Client: The target is a TetR-like C-terminal domain-containing protein from Clostridiaceae.

Target sequence: MIPNGSMEFPLKHLVEVYNKNKQYFIVLLGKNGDPAFQEKMKNTYKDLVRPMVQLYESDDYKLECSLEYAMSAIIGVMTYCFTREEQPDIEKTVVLLNGFMNNGVTGLLK

Starting minibinder: SYEGMTPKEKLVVKPNLIFLRVFVKLLKGRLEKMIAKEKGKKALAEQESFKKQLTDLIKIIENEIAKL

Here is the predicted structure of the unmutated complex.
Amino acid sequence: MIPNGSMEFPLKHLVEVYNKNKQYFIVLLGKNGDPAFQEKMKNTYKDLVRPMVQLYESDDYKLECSLEYAMSAIIGVMTYCFTREEQPDIEKTVVLLNGFMNNGVTGLLK
Amino acid sequence: SYEGMTPKEKLVVKPNLIFLRVFVKLLKGRLEKMIAKEKGKKALAEQESFKKQLTDLIKIIENEIAKL
Repeated sequence: MIPNGSMEFPLKHLVEVYNKNKQYFIVLLGKNGDPAFQEKMKNTYKDLVRPMVQLYESDDYKLECSLEYAMSAIIGVMTYCFTREEQPDIEKTVVLLNGFMNNGVTGLLK
Repeated sequence: SYEGMTPKEKLVVKPNLIFLRVFVKLLKGRLEKMIAKEKGKKALAEQESFKKQLTDLIKIIENEIAKL
């Protein structure tokens, strides 16, 4: 399984770090979920990405819906992958997320 | 290469790297708080090794972002 774009090298290292430190990953992520951590990640990512998306989308409602869609999907899927009992297939997950974004969010932006 | 990328293509590639950087930096910050409270010598050595691995990973991510 090969990730899309230039993510392959960083994701390979993330998987290696995860495999060496599984017990700490679960603890740091909040074993039963951590809404404050997830909210911070969502808001931080939106703030980083919004200026870039605004260059290509002048409809504020469409922009904000697109950001919410993208962030909720990414955070939800990544949280699921790192908190499940089985080893995550991070490379496949990134391929799926890129496909979702290309067919949904990116397809709406011009 | 960045020169051949459309704005739409950059929108797809760069946000994933930025997200990953945020994720790893937040994990590292939480690990640093755990290390500050750790009293066991063996556990501390494990946590410091993990911290170094996260630091190296952040550098790798930042290098990829710099290419975009």

Consultant: The structures, and every verdict on whether binding rises, falls or holds, are computed rather than measured.

Client: After K14F and I60L in the binder, does binding go down?

Consultant: Yes, predicted binding drops sharply. In the binder's first helix, Phe14 rests on target Met52, which lysine only grazed. In the second, Leu60 keeps target His13 but loses Phe9 and Pro10. Binder Leu27 and Phe50 also leave target Leu28. Neither substitution can be blamed alone.

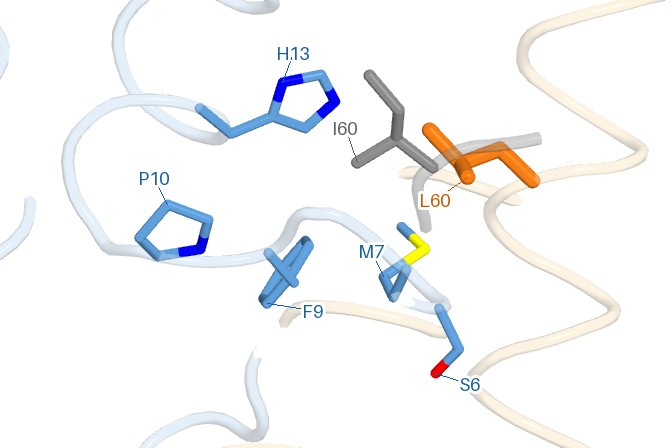
I60L near target Phe9, Pro10 and His13, with the old side chain gray, the new one orange and target residues blue. In every panel, a dashed line is a polar contact in that particular model; the text follows the consensus of the predictions, so the two can differ.

Client: Is the mutant with L11I, L17R, I18P and L20M worth pursuing?

Consultant: No, it is predicted to bind far worse, with no reliable placement. The original first-helix residues meet greasy target side chains, including Met7, Leu48 and Met52. Proline may disrupt the helix, and arginine may suit that surface poorly.

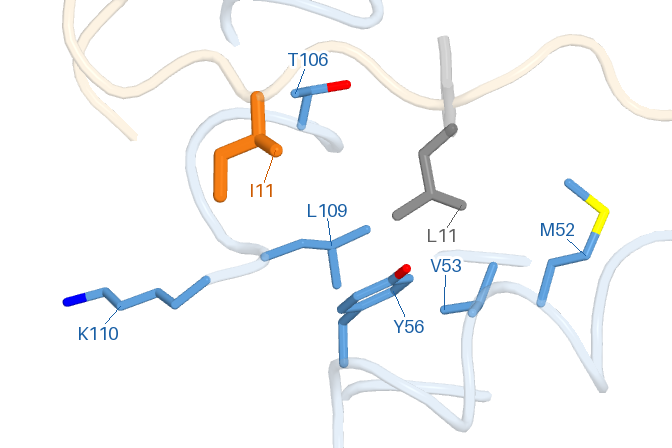
L11I overlaid on the earlier pose, near target Met52, Val53 and Leu109.

Client: Does binding survive L17H, I18V, L27T and E46D intact?

Consultant: No, it weakens greatly in the prediction, and the binder's position becomes uncertain. Binder Leu27 originally sits against target Phe25, Leu28 and Leu29. A smaller, more polar threonine might cover them badly, though any of these substitutions could contribute.

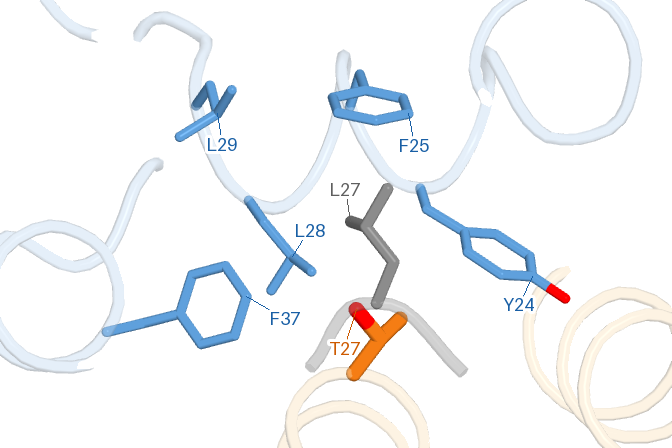
L27T beside target Phe25, Leu28 and Leu29.

Client: Would V22I outcompete the working design?

Consultant: Plausibly not; they are modelled as evenly matched. The extra carbon extends this first-helix residue from target Thr44 to Tyr45 and Leu48, while binder Phe23 loses target Phe25. Valine stays.

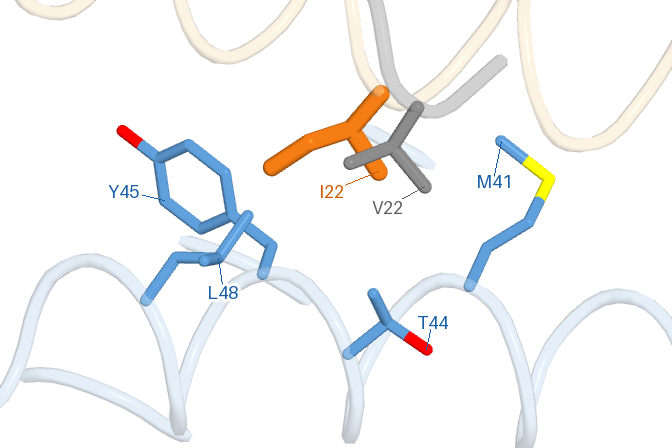
V22I with target Thr44, Tyr45 and Leu48.

Client: Does binding fall after M5F?

Consultant: No, it is predicted to stay level. In a binder loop, Phe5 reaches target Pro3 and Ser6, where methionine had no stable partner. Binder Pro7, Lys8 and Pro15 lose packing, perhaps offsetting that gain. The starting sequence remains the working design.

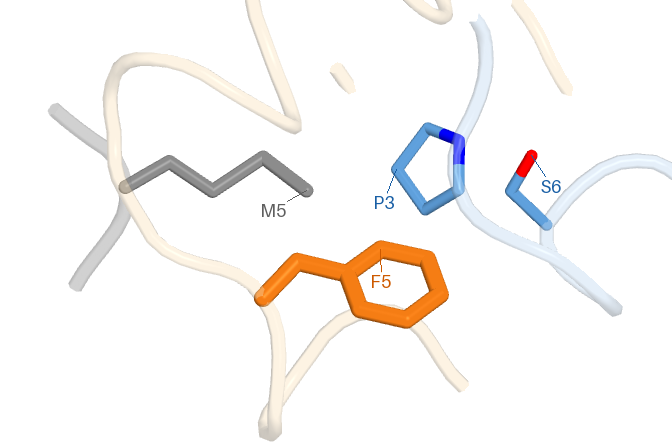
M5F near target Pro3 and Ser6, with the old binder overlaid on the new pose.

Client: Is there any promise in V12N, Q47E, F50T and I60V together?

Consultant: No, computed binding is much worse. Phe50, in the binder's second helix, spans target Val17, Asn21, Tyr24, Phe25 and Leu28; threonine retains only Asn21 and Tyr24. Losing the ring may outweigh new hydrogen bonds, including those from binder Asn12 to target Asn102 and Thr106.

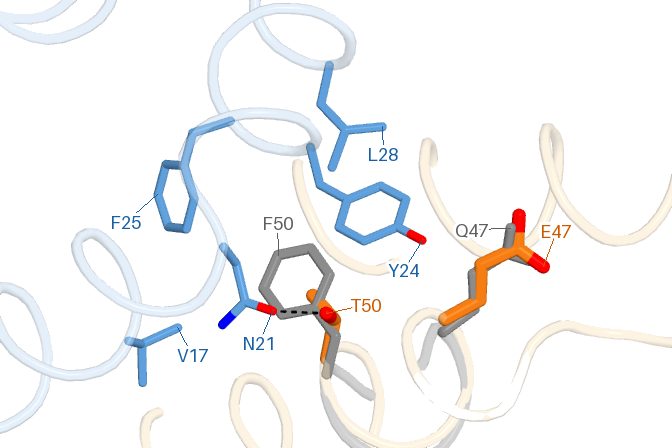
F50T and Q47E near target Asn21, Tyr24 and Phe25.

Client: Does binding hold up under V12I?

Consultant: Yes, it is predicted to be about the same. Binder Val12 only skims target Asn98, Asn102 and Thr106, and isoleucine finds no lasting contact. Binder Asn16 switches its hydrogen bond from target Asn98 to Tyr45. The substitution is not kept.

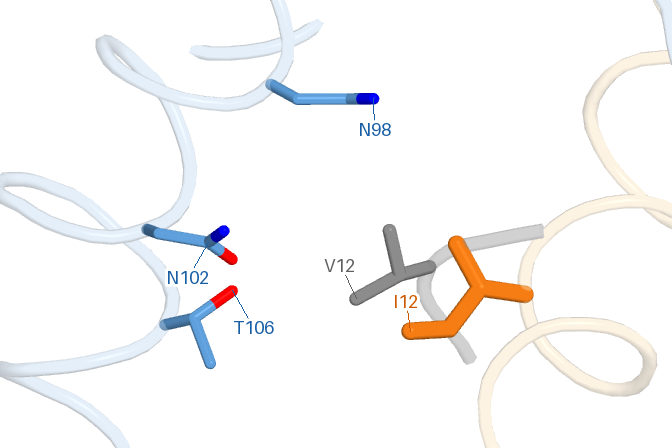
V12I with target Asn98, Asn102 and Thr106.

Client: Would a mutant with M5F, K8E, P15I and I18V beat the working design?

Consultant: Yes, it is expected to, and it becomes the working design. Binder Ile15 keeps proline's contact with target Tyr45 and adds Val49, while Val18 trades target Tyr45 for Met52. Glu8 gives up lysine's hydrogen bond to the backbone of target Thr106. Replacing proline may steady the first helix, but its share is not isolated.

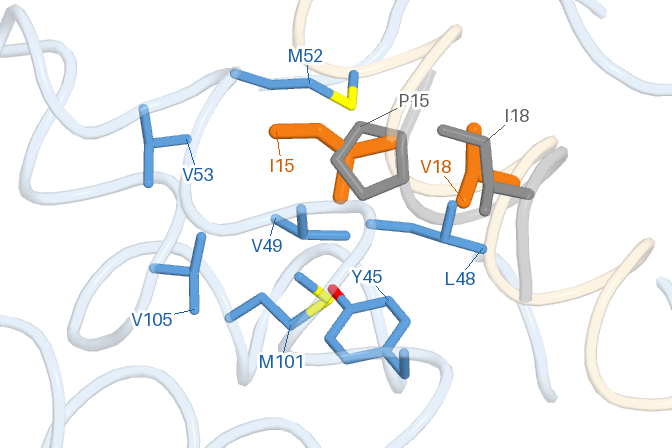
P15I and I18V among target Tyr45, Leu48, Val49 and Met52.

Client: With L27N and F50T, does binding decline?

Consultant: Yes, steeply in the prediction, which yields no dependable complex. Binder Leu27 and Phe50 converge from different helices on target Phe25 and Leu28. Making both polar probably strips the cover from that hydrophobic patch.

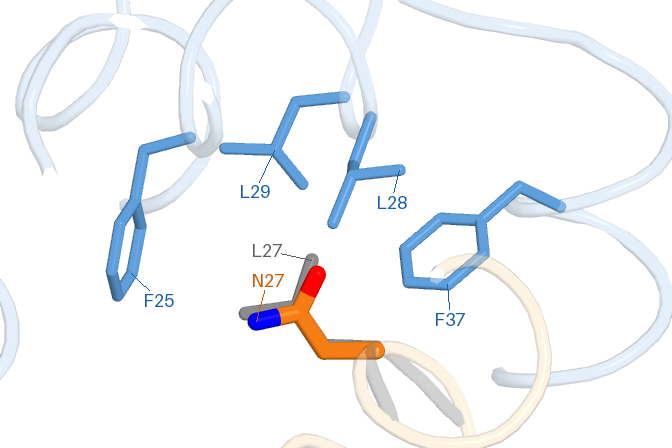
L27N overlaid on the earlier pose, near target Phe25, Leu28 and Leu29.

Client: Is E9F with L17V worth taking further?

Consultant: No, predicted binding is far poorer, without a trustworthy pose. In the working design, Glu9 touches target Pro3, and Leu17 lies against target Met7 and Pro10. Valine is shorter and less comfortable in helices, but the cause remains unclear.

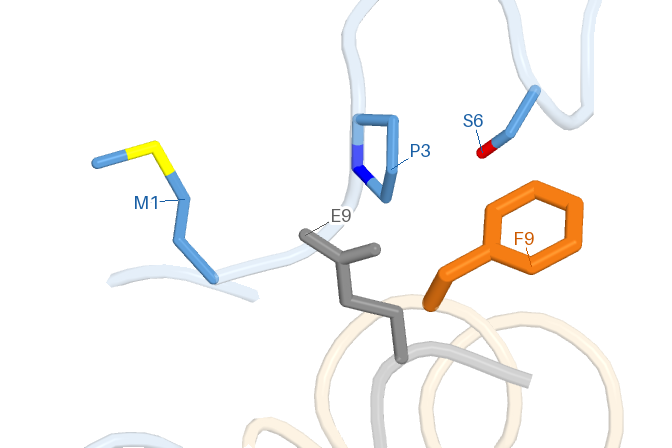
E9F overlaid on the earlier pose, near target Met1, Pro3 and Ser6.

Client: Does binding withstand N16K and I60Q?

Consultant: Yes, and it is predicted to improve, so both are carried forward. Binder Lys16 keeps asparagine's contact with target Met7, adds Met101, and hydrogen-bonds to Asn98 and Asn102. Its long carbon stem and charged tip seem suited to that mixed surface. Binder Gln60 exchanges packing on target Phe9 and Pro10 for a hydrogen bond to His13. Either substitution could supply the gain.

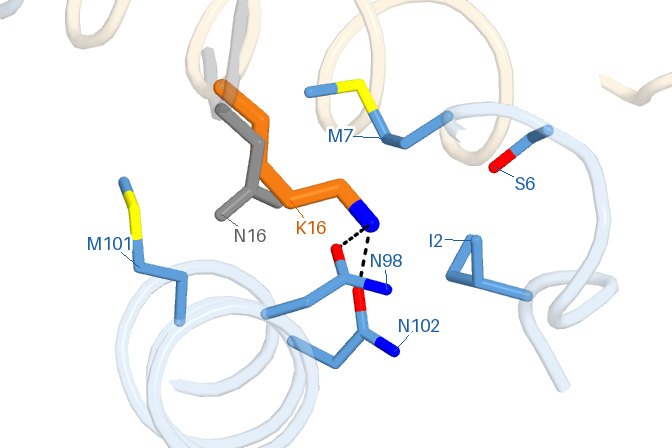
N16K with target Met7, Asn98, Met101 and Asn102.

Client: Would V12G with K16F win against the working design?

Consultant: No, it is expected to lose. Binder Phe16 finds target Ile2, Met78 and Val94, but cannot make lysine's hydrogen bonds. Gly12 surrenders valine's contact with target Val105 and may loosen the binder's helix.

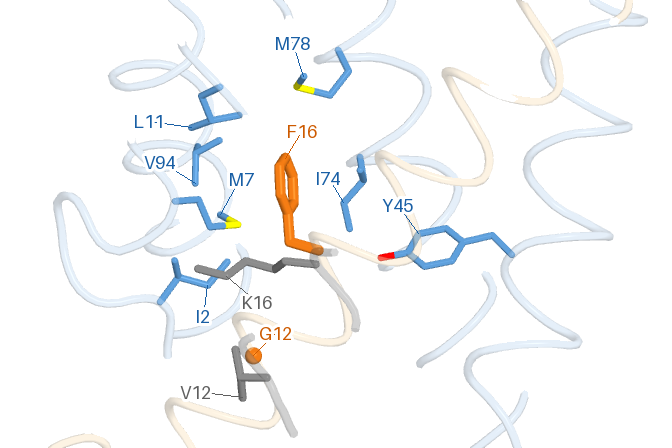
K16F and V12G near target Ile2, Met7, Met78 and Val94.

Client: Does E48K lower binding?

Consultant: No, computed binding stays level. Neither side chain at this second-helix position steadily engages the target, which probably explains why reversing the charge matters little. Glutamate stays.

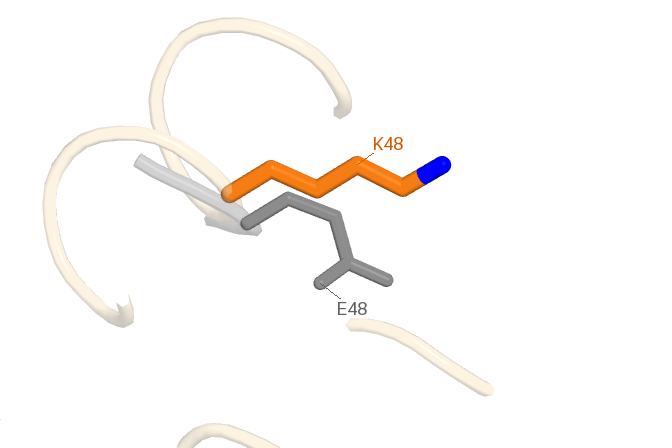
E48K, with no target residue close enough to draw.

Client: Is F23M worth adopting?

Consultant: Not for binding, which is predicted to be unchanged. In the binder's first helix, methionine keeps target Met41 and Met78 but loses Phe25, Leu29 and a backbone hydrogen bond to Tyr45. A flexible hydrophobic side chain apparently suffices, though the contacts don't explain why the losses cost so little.

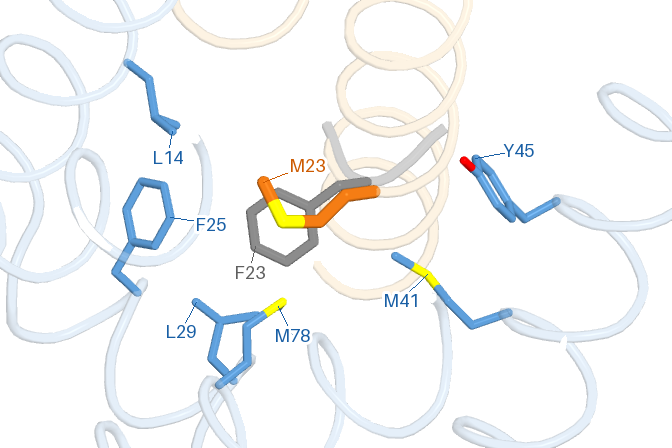
F23M among target Phe25, Leu29, Met41 and Met78.

Client: Does binding come through L27W, R30I, L31N and Q53L intact?

Consultant: No, the predicted loss is large. Binder Ile30 lacks arginine's salt bridge to target Asp34 and hydrogen bond to the Leu28 backbone. Asn31 leaves target Leu28, Leu53 loses the hydrogen bond to target Asn21, and bulky Trp27 trades target Leu29 for Val17. The damage may be cumulative.

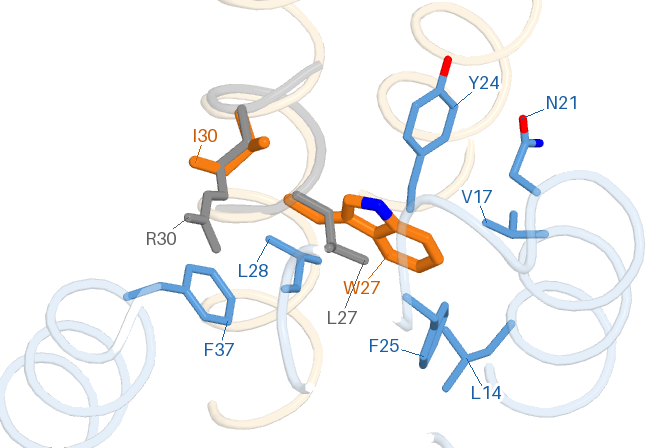
L27W and R30I near target Val17, Phe25, Leu28 and Phe37.

Client: Would I15L outcompete the working design?

Consultant: Yes, the prediction says it would, and it becomes the working design. Binder Leu15 keeps target Val49, Met52 and Val105, adds Val53, and hydrogen-bonds through its backbone to Tyr45. Binder Val18 and Phe19 also gain packing. Leucine and isoleucine are the same size, so shape or helix preference probably makes the difference.

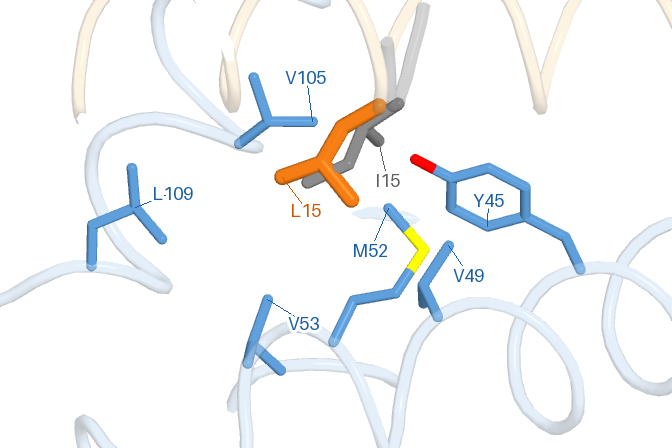
I15L among target Tyr45, Val49, Met52, Val53 and Val105.

Client: After F50N and I61L, does binding go down?

Consultant: Yes, dramatically in the model. Binder Asn50 only brushes target Lys20 and Asn21, abandoning the ring's broad patch, and binder Leu27 loses target Leu28 and Leu29. Position 61 had little contact to lose, making F50N the likelier cause.

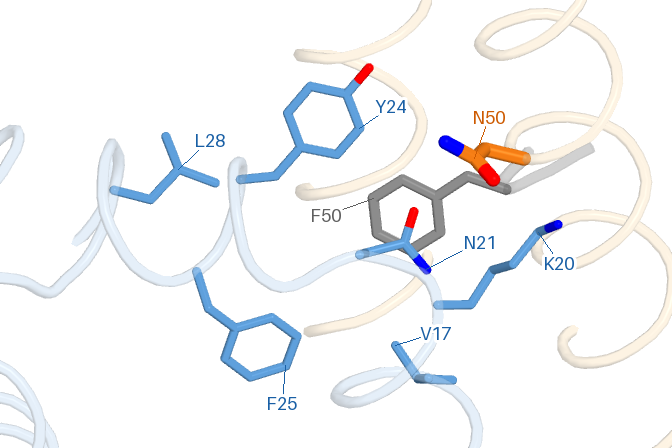
F50N near target Lys20, Asn21, Tyr24 and Phe25.

Client: Does K16M merit pursuing?

Consultant: No, it is predicted to bind worse. Methionine touches target Ile2 and Met7 but loses Met101 and the hydrogen bonds to Asn98 and Asn102. Binder Val12 and Leu15 also leave target Val105. This suggests that lysine's polar tip helps hold the region together.

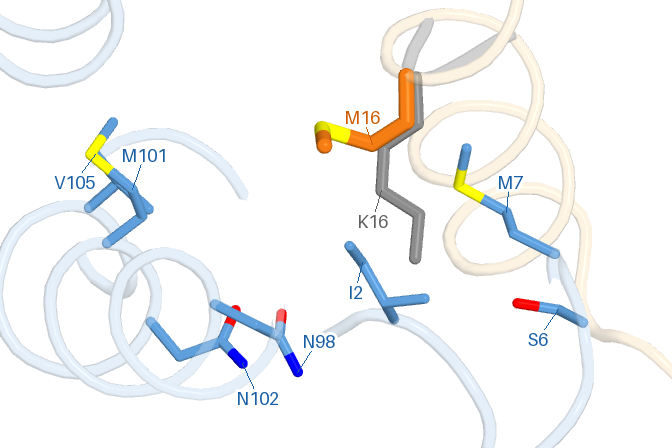
K16M with target Ile2, Met7, Asn98 and Asn102.

Client: Is binding preserved with E64M?

Consultant: Yes, it is modelled as about equal. Near the end of the binder's second helix, methionine settles on target Pro10, which glutamate only grazed. This peripheral contact seems to add little, so glutamate stays.

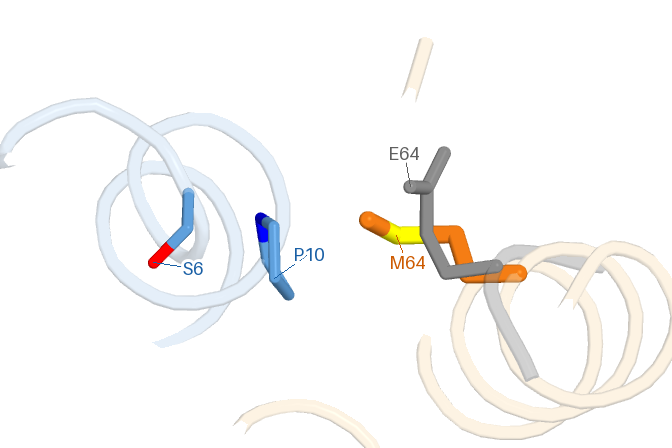
E64M beside target Ser6 and Pro10.

Client: Which design is best overall?

Consultant: The one carrying M5F, K8E, P15L, N16K, I18V and I60Q. It is predicted to bind far better than the start, with a confidently modelled interface.

Its sequence: SYEGFTPEEKLVVKLKLVFLRVFVKLLKGRLEKMIAKEKGKKALAEQESFKKQLTDLIKQIENEIAKL

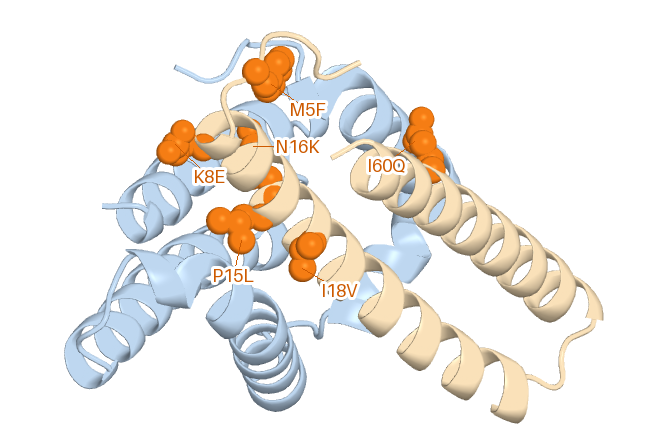
The final complex, with the target pale blue, the binder pale orange and side chains that differ from the start as orange spheres.

Client: What does this target want from a binder?

Consultant: The predictions favor a hydrophobic face along the first helix. Leucine at binder position 15 fits target Val49, Met52, Val53 and Val105. Binder Phe19, never varied, nestles among target Met41, Tyr45 and Met78, while position 22 accepts valine or isoleucine and 23 accepts phenylalanine or methionine. Binder Leu27 and the second helix's Phe50 together cover target Phe25 and Leu28.

They also favor polar partners around that face, most clearly binder Lys16 for target Asn98 and Asn102. Binder Arg30, Gln53 and Gln60 pair with target Asp34, Asn21 and His13 respectively, though none is changed alone.

The predictions argue against a purely hydrophobic residue at 16. On the evidence of combined substitutions, they also favor keeping Leu17, and avoiding proline within the first helix and small polar side chains at 27 or 50.